User: The target is a DUF732 domain-containing protein from Pseudomonadota.

Target sequence: MTFKRRVKEVMSKGLWMKRVPQRRVRASVLALAAALSLPLHAADMGDTDAQYAAVATLGESNGIALQCKYLDLVREMKQAVVAHAPKERSFGMAFDDATNRAFLAFAHENATCPTHATLAQQVGERIEGVARAFAAQ

Starting binder: PETPREILREIYDMLTEAAEAWGYEDPDEYLREQLPEYVEAMLSDIPDEEEADRKLREFREILRELREEYLRAAA

Predicted starting complex, target first:
């Protein structure tokens, strides 16, 4: 059993045993009518692709930061996605997927951690990239 | 140096904030997916399997206590 699977097993069996009474809105039913697809917005599609690319690129740095335990940088990068991207799961998932891929790749390559200062510079540049990708809207 | 509880609280807070910002109706949905990844990262440099497993169980207990604090504050 891999350590990753052991962690998931141990946490899933002991941590989530109680449920909170839900105070979330349960009756929010908004039916969105399916709109006709208009395939003519190539510029909008290009902007969206660049947005996902910028978020994934930042997530790659986050995977390294997480592997090296630079939690201050991890927090900064996650907060940057929160601040610049729309409040949608899709951008959060893109960031987290890239983080997980880079974390595993870094571990498998047995790579040497960059210094905090070196990674912080890359992080700053990639946060600016995220900001630019969403500001173009 | 930060204690394990301080580190885990920071991680828990960060993930809860992200879950809320990204529209998860129940933060536990996001935490179930992401919290194990952070715990794995924190324990990945422990070579002794028995020590790593003891630390993992210690972290789970701390996280259970932190979750109880959050649930009480939400009540």
């Amino acid at each position: 059993m891999t350590f990753k699977r052991r962690v998931k097993e141990v946490m899933s069996k002991g941590l989530w045993m109680k449920r909170v009474p839900q105070r979330r809105v349960r009756a929010s039913v908004l039916a969105l009518a399916a709109a006709l697809s208009l395939p003519l917005h190539a510029a909008d599609m290009g902007d969206t692709d660049a947005q996902y690319a910028a978020v994934a690129t930042l997530g790659e740095s986050n995977g390294i930061a997480l592997q090296c335990k630079y939690l201050d940088l991890v927090r900064e990068m996650k907060q940057a996605v929160v601040a610049h991207a729309p409040k949608e799961r899709s951008f959060g998932m893109a960031f987290d997927d890239a983080t997980n891929r880079a974390f595993l790749a870094f571990a498998h390559e047995n790579a040497t951690c960059p210094t905090h200062a070196t990674l912080a510079q890359q992080v700053g540049e990639r946060i600016e990239g995220v900001a630019r990708a969403f500001a173009a809207q | 140096p930060e204690t394990p509880r301080e580190i885990l609280r920071e991680i828990y807070d960060m993930l809860t904030e992200a879950a809320e910002a990204w529209g998860y109706e129940d933060p536990d949905e996001y935490l179930r997916e992401q919290l194990p990844e952070y715990v794995e990262a924190m324990l990945s440099d422990i070579p002794d399997e028995e020590e790593a497993d003891r630390k993992l169980r210690e972290f789970r207990e701390i996280l259970r206590e932190l979750r109880e604090e959050y649930l009480r504050a939400a009540a």

Expert: Every structure described here, and every gain, loss or lack of change in affinity, is computed rather than measured.

User: What does p.Trp22Phe do to the binder?

Expert: Predicted affinity is essentially unchanged, so the starting design remains the running best. The smaller ring in helix 1 still rests against target Val81, Val82 and Gly92, suggesting that either aromatic suits this patch.

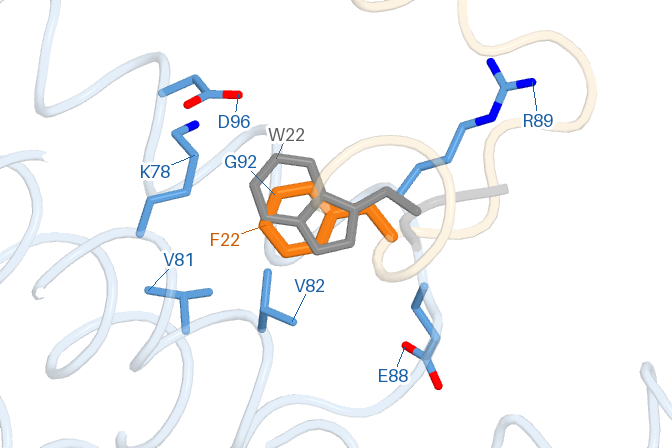
Binder p.Trp22Phe near target Val81, Val82 and Gly92, with the old side chain gray, the new one orange and target residues blue. Only one of the repeated predictions is pictured each time, with dashes for its possible hydrogen bonds; only those that persist from model to model count as bonds in the text.

User: What about p.Glu10Trp/p.Leu63Ile?

Expert: Predicted affinity decreases, and the mutant is dropped. Binder position 10 trades its salt bridge with target Arg75 for packing against Leu71, Asp72 and Arg75. In helix 3, binder Ile63 reaches target Met11 as well as Leu15. The extra packing may not repay the lost charge pair.

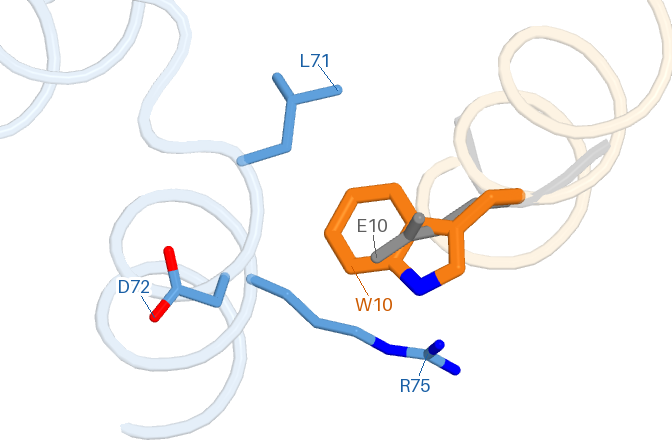
Binder p.Glu10Trp beside target Leu71, Asp72 and Arg75.

User: And p.Glu37Val/p.Arg60Val?

Expert: This pair is expected to enhance affinity and becomes the running best. In helix 2, position 37 gives up a salt bridge with target Lys4 and just grazes Leu66 and Asn100. In helix 3, position 60 exchanges its hydrogen bond and packing with target Val10 for contact with Met11 and Gly14. Nonpolar side chains may suit these surroundings better, though neither mutation can be credited alone.

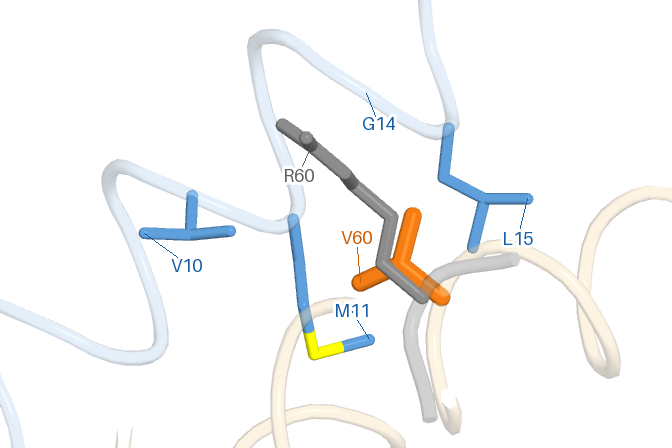
Binder p.Arg60Val with target Val10, Met11, Gly14 and Leu15.

User: How does p.Tyr30Phe/p.Ala52Asp fare on that background?

Expert: Predicted affinity decreases sharply, and no reliable complex emerges. Phenylalanine lacks the hydroxyl of binder Tyr30, which hydrogen-bonds to target Lys78 and Asp96, while aspartate puts a charge where binder Ala52 meets target Phe3. Either could be responsible, and neither is kept.

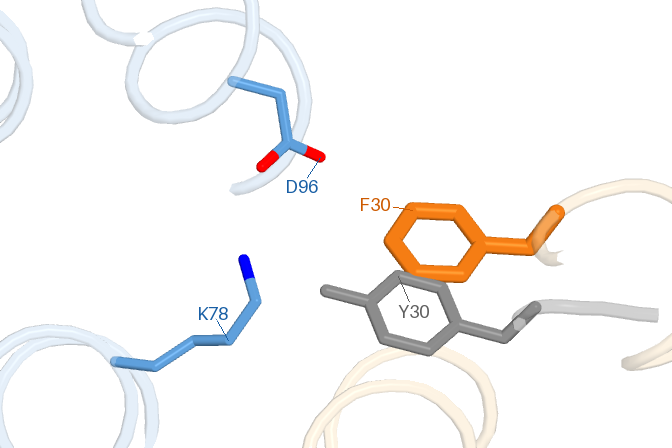
Binder p.Tyr30Phe with target Lys78 and Asp96.

User: What happens with p.Ile11Leu/p.Glu29Asp?

Expert: These mutations are expected to reduce affinity and are discarded. Binder residue 11 loses its contact with target Leu71, and residue 29 its salt bridge with target Arg89. Both swaps are conservative, but different branching and a shorter acid plausibly leave those partners out of reach.

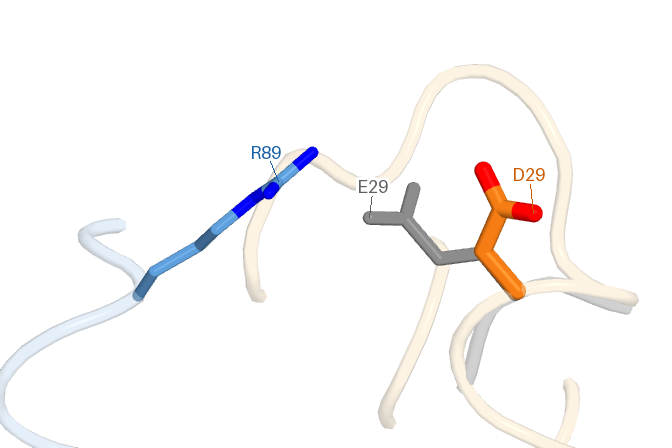
Binder p.Glu29Asp and target Arg89.

User: And p.Tyr38Ile/p.Ala41Gly?

Expert: A large decrease in predicted affinity rules this mutant out. Binder Ile38 keeps target Leu66 but loses Val74, and binder Gly41 lacks the methyl that sits against target Leu66 and Phe103. Both probably thin the hydrophobic packing, and glycine may also loosen helix 2.

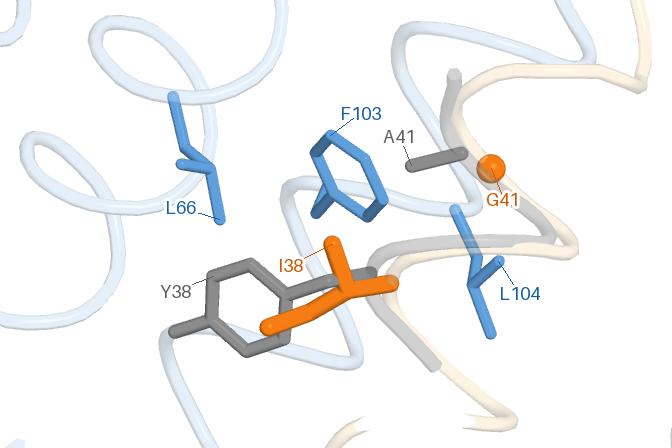
Binder p.Tyr38Ile/p.Ala41Gly near target Leu66, Phe103 and Leu104, with the old binder overlaid on the new pose.

User: What does p.Tyr30Trp/p.Leu43Tyr do?

Expert: It is expected to reduce affinity greatly and is dropped. The binder cannot be placed with confidence, so any explanation is tentative. Tryptophan may fail to reproduce tyrosine's hydrogen bonds to target Lys78 and Asp96, or binder Tyr43 may crowd target Phe3.

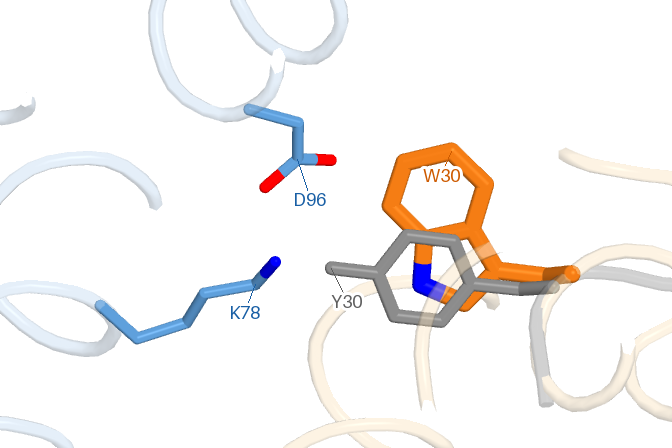
Binder p.Tyr30Trp with target Lys78 and Asp96.

User: How about p.Gln34Ala/p.Arg64Gln?

Expert: Predicted affinity decreases, so the running best stands. Binder Gln64 preserves arginine's hydrogen bond to the target Gly14 backbone and its packing with Gly14 and Leu15. Binder Ala34, however, no longer reaches target Asp96, which makes it the likelier cause.

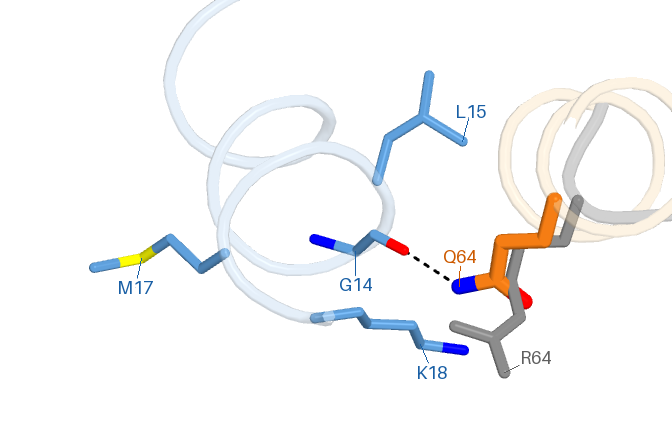
Binder p.Arg64Gln beside target Gly14 and Leu15.

User: What if p.Trp22Phe is made on the current running best?

Expert: Again predicted affinity holds steady, and the mutation is not adopted. Phenylalanine covers the same target residues as tryptophan, Val81, Val82 and Gly92. An added backbone hydrogen bond with target Arg89 brings no evident benefit.

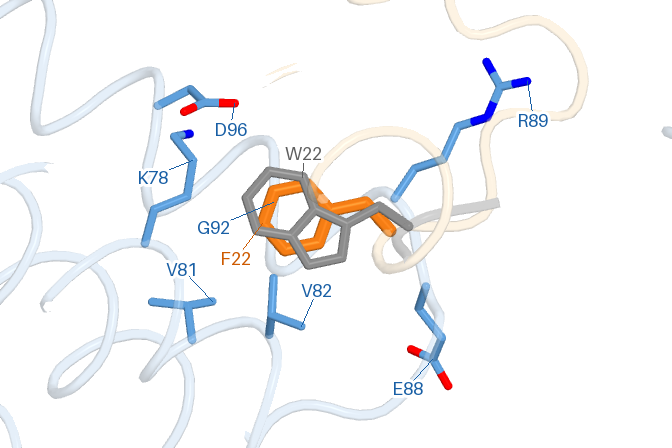
Binder p.Trp22Phe with target Val81, Val82, Arg89 and Gly92.

User: And p.Met14Tyr/p.Glu29Val?

Expert: Predicted affinity decreases steeply, with no trustworthy binding arrangement, and both mutations are rejected. Flexible binder Met14 lies against target Val74, Arg75 and Lys78, where a rigid ring may not fit. Valine at binder position 29 also cannot form the salt bridge with target Arg89.

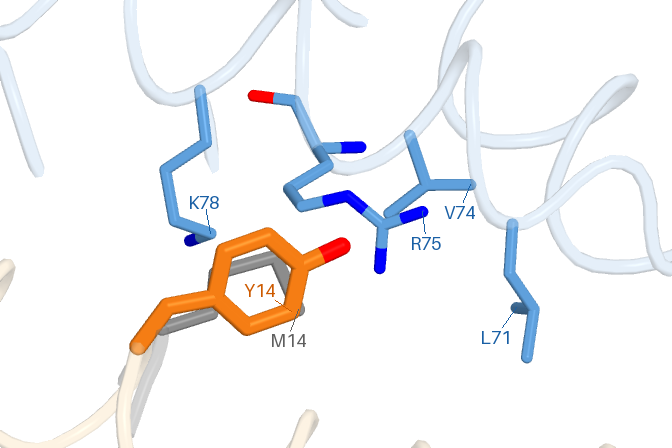
Binder p.Met14Tyr among target Leu71, Val74, Arg75 and Lys78.

User: What comes of p.Arg32Asp?

Expert: Little change in affinity is expected, and arginine stays. This helix 2 position shifts its contact from target Trp16 to Met17, as does binder Asp28. Tolerance of a charge reversal suggests that charge matters little here.

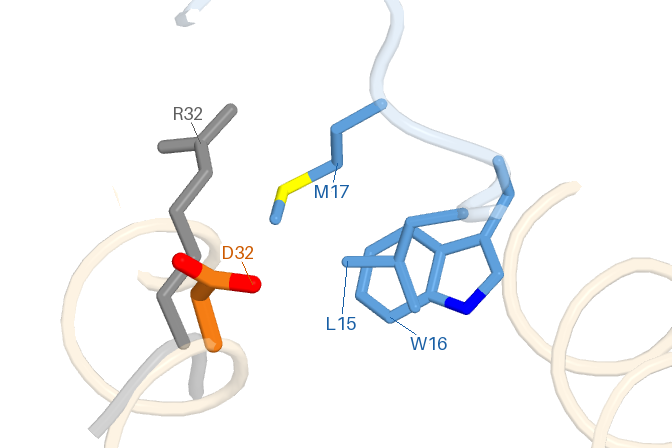
Binder p.Arg32Asp near target Leu15, Trp16 and Met17.

User: What about p.Met42Ile/p.Leu63Met?

Expert: The pair is expected to reduce affinity and is set aside. Binder Met42 contacts target Lys69 and Leu71, and its backbone hydrogen-bonds to that lysine, whereas Ile42 only brushes Lys69. Binder residue 63 moves from target Leu15 to Met11 and Trp16. Losing methionine's reach at 42 is a plausible cause, though it is not isolated.

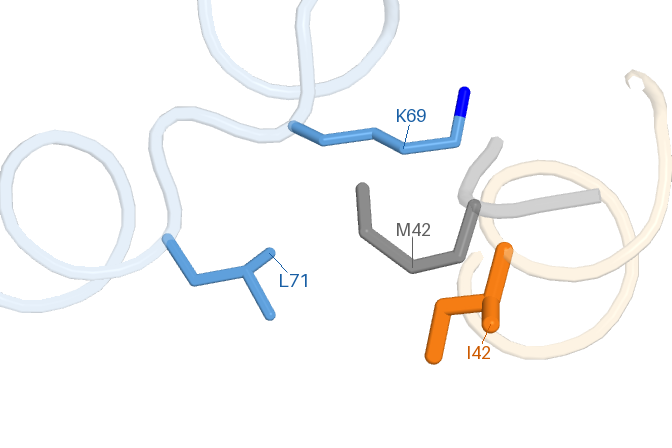
Binder p.Met42Ile with target Lys69 and Leu71.

User: And p.Ile7Val/p.Leu43Phe?

Expert: Predicted affinity stays about level, so neither is carried forward. Binder position 7 hardly reaches target Leu71 with either side chain. Binder Phe43 only skims target Phe3 and Lys4, where leucine packs against Phe3, so that contact appears to allow some slack.

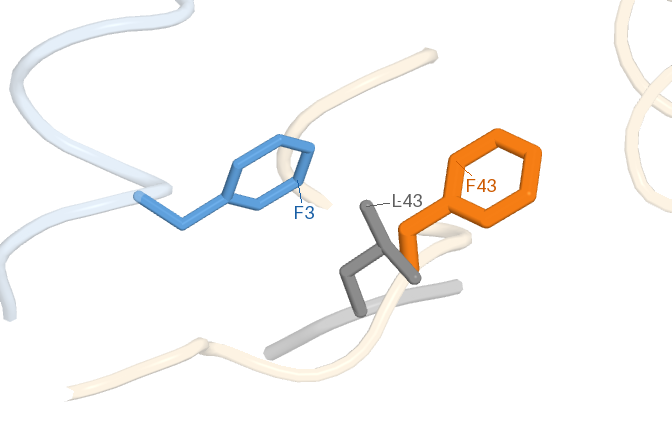
Binder p.Leu43Phe beside target Phe3.

User: How does p.Ala41Ser/p.Asp45Thr fare?

Expert: It is expected to reduce affinity substantially and is not kept. Binder Ser41 still meets target Leu66 and Phe103 and even adds hydrogen bonds, while Thr45, in a binder loop, loses the salt bridge to target Lys69. The cost could come from that loss or from burying a hydroxyl in a greasy patch.

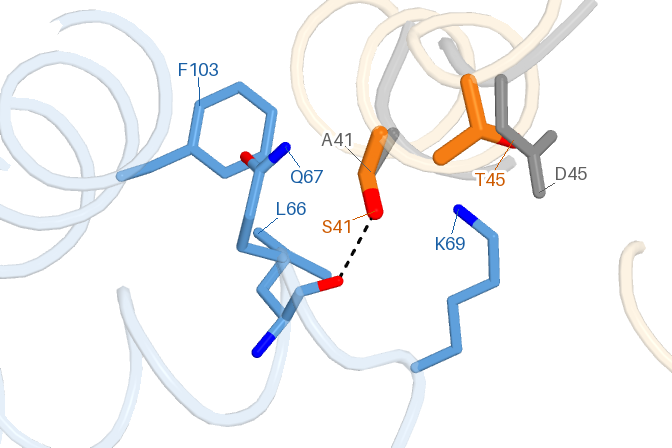
Binder p.Ala41Ser/p.Asp45Thr with target Leu66, Gln67, Lys69 and Phe103.

User: What does p.Ala21Gly do?

Expert: Predicted affinity increases, making this the running best. Alanine in helix 1 rests on target Val82, while glycine makes only glancing contact with Val82 and Lys87. Binder Tyr38 gains contact with target Lys78. Removing the methyl may let the helices settle differently, but the contacts do not clearly explain the gain.

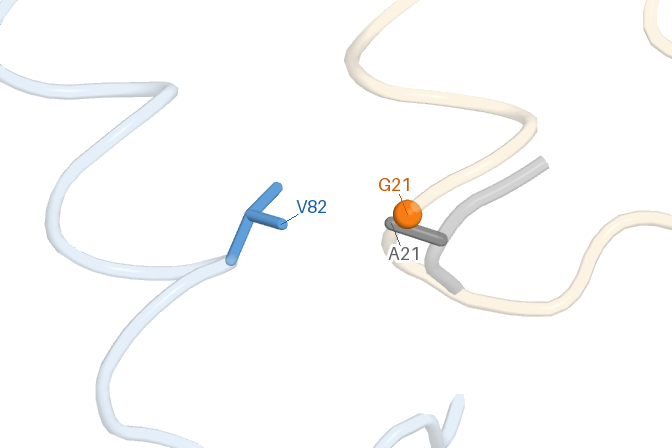
Binder p.Ala21Gly next to target Val82.

User: And p.Trp22Asn/p.Arg67Val?

Expert: Here predicted affinity decreases, and the mutant is dropped. Binder Asn22 makes backbone hydrogen bonds but loses the ring's packing with target Val81, Val82 and Phe95. Binder Val67 escapes the like charge of target Arg19, yet loses Trp16 and scarcely reaches Leu15. Lost packing at either site could explain the result.

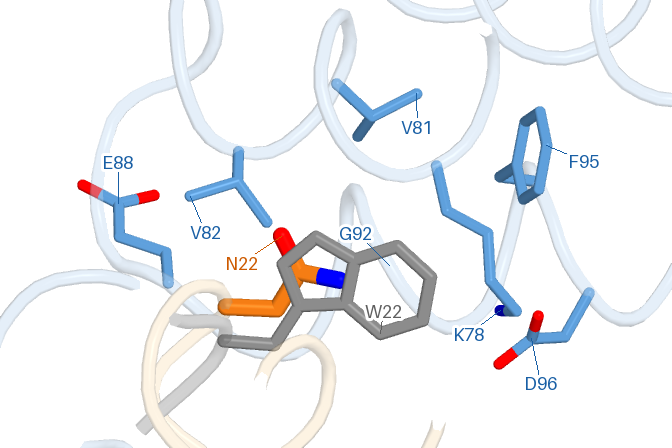
Binder p.Trp22Asn near target Val81, Val82, Gly92 and Phe95.

User: What about p.Trp22Phe/p.Val37Leu?

Expert: This mutant is expected to enhance affinity and takes over as the running best. Binder Leu37 settles against target Leu66 and Phe103, a patch valine only grazes, and binder Glu40 regains a salt bridge with target Lys4. Binder Phe22 keeps most of tryptophan's contacts. Since p.Trp22Phe alone is neutral on earlier backgrounds, leucine probably supplies the gain.

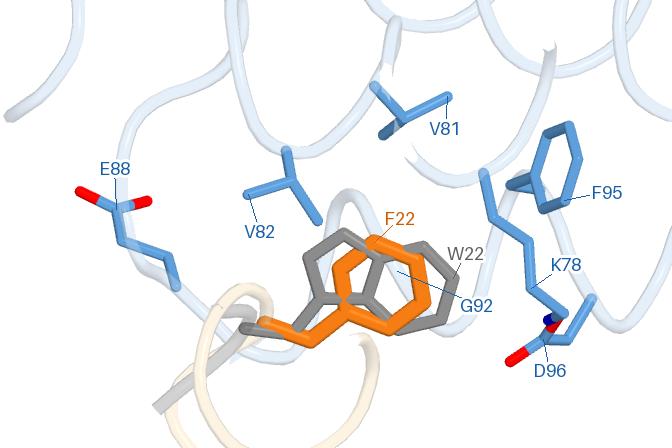
Binder p.Trp22Phe with target Val81, Val82, Gly92 and Phe95.

User: And p.Pro27Val/p.Asp45Gly?

Expert: Predicted affinity is about the same, and the running best stands. Binder position 27 has no stable target contact either way. Binder Gly45 loses the salt bridge to target Lys69, but binder Ser44 gains a hydrogen bond to that lysine, perhaps compensating. This hints that serine is the greater liability in p.Ala41Ser/p.Asp45Thr.

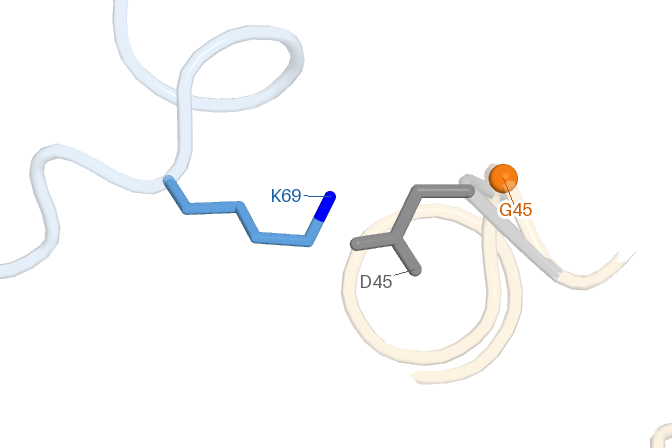
Binder p.Asp45Gly beside target Lys69.

User: Which design is best overall?

Expert: It carries p.Ala21Gly/p.Trp22Phe/p.Glu37Leu/p.Arg60Val relative to the start. Its predicted affinity is far higher, and its interface is modelled with confidence.

Final binder: PETPREILREIYDMLTEAAEGFGYEDPDEYLREQLPLYVEAMLSDIPDEEEADRKLREFVEILRELREEYLRAAA

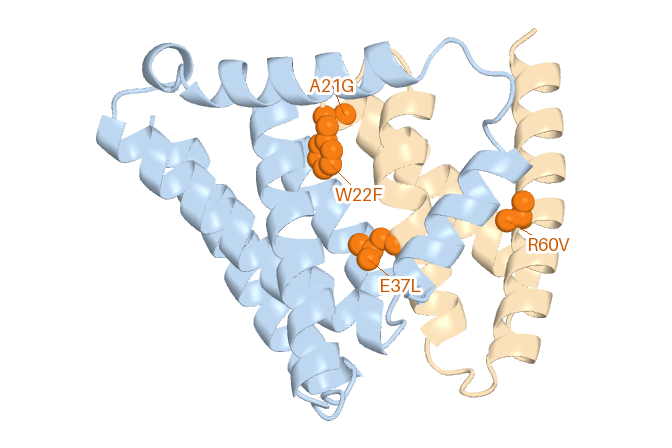
The whole final complex, with the target pale blue, the binder pale orange and side chains that differ from the start as orange spheres.

User: What does this target want from a binder?

Expert: The predictions favor well-fitted nonpolar contacts supported by specific polar ones. On the binder, that means leucine at 37 and alanine at 41 against target Leu66 and Phe103, valine at 60 against target Met11 and Gly14, and phenylalanine or tryptophan at 22 over target Val81 and Val82, with glycine at binder position 21.

They also favor keeping binder Ile11, Met14, Tyr38 and Met42 for packing, binder Tyr30 for hydrogen bonds to target Lys78 and Asp96, and the reach of binder Glu29 and Gln34 toward target Arg89 and Asp96, respectively. Binder positions 7, 27 and 32 appear more forgiving.

The changes to avoid are a small polar residue at 22, serine or glycine at 41, other rings at 30, a bulky ring at 14, and shorter side chains at 29, 34, 38 or 42. Most of these preferences come from paired mutations, so each position's share remains an inference.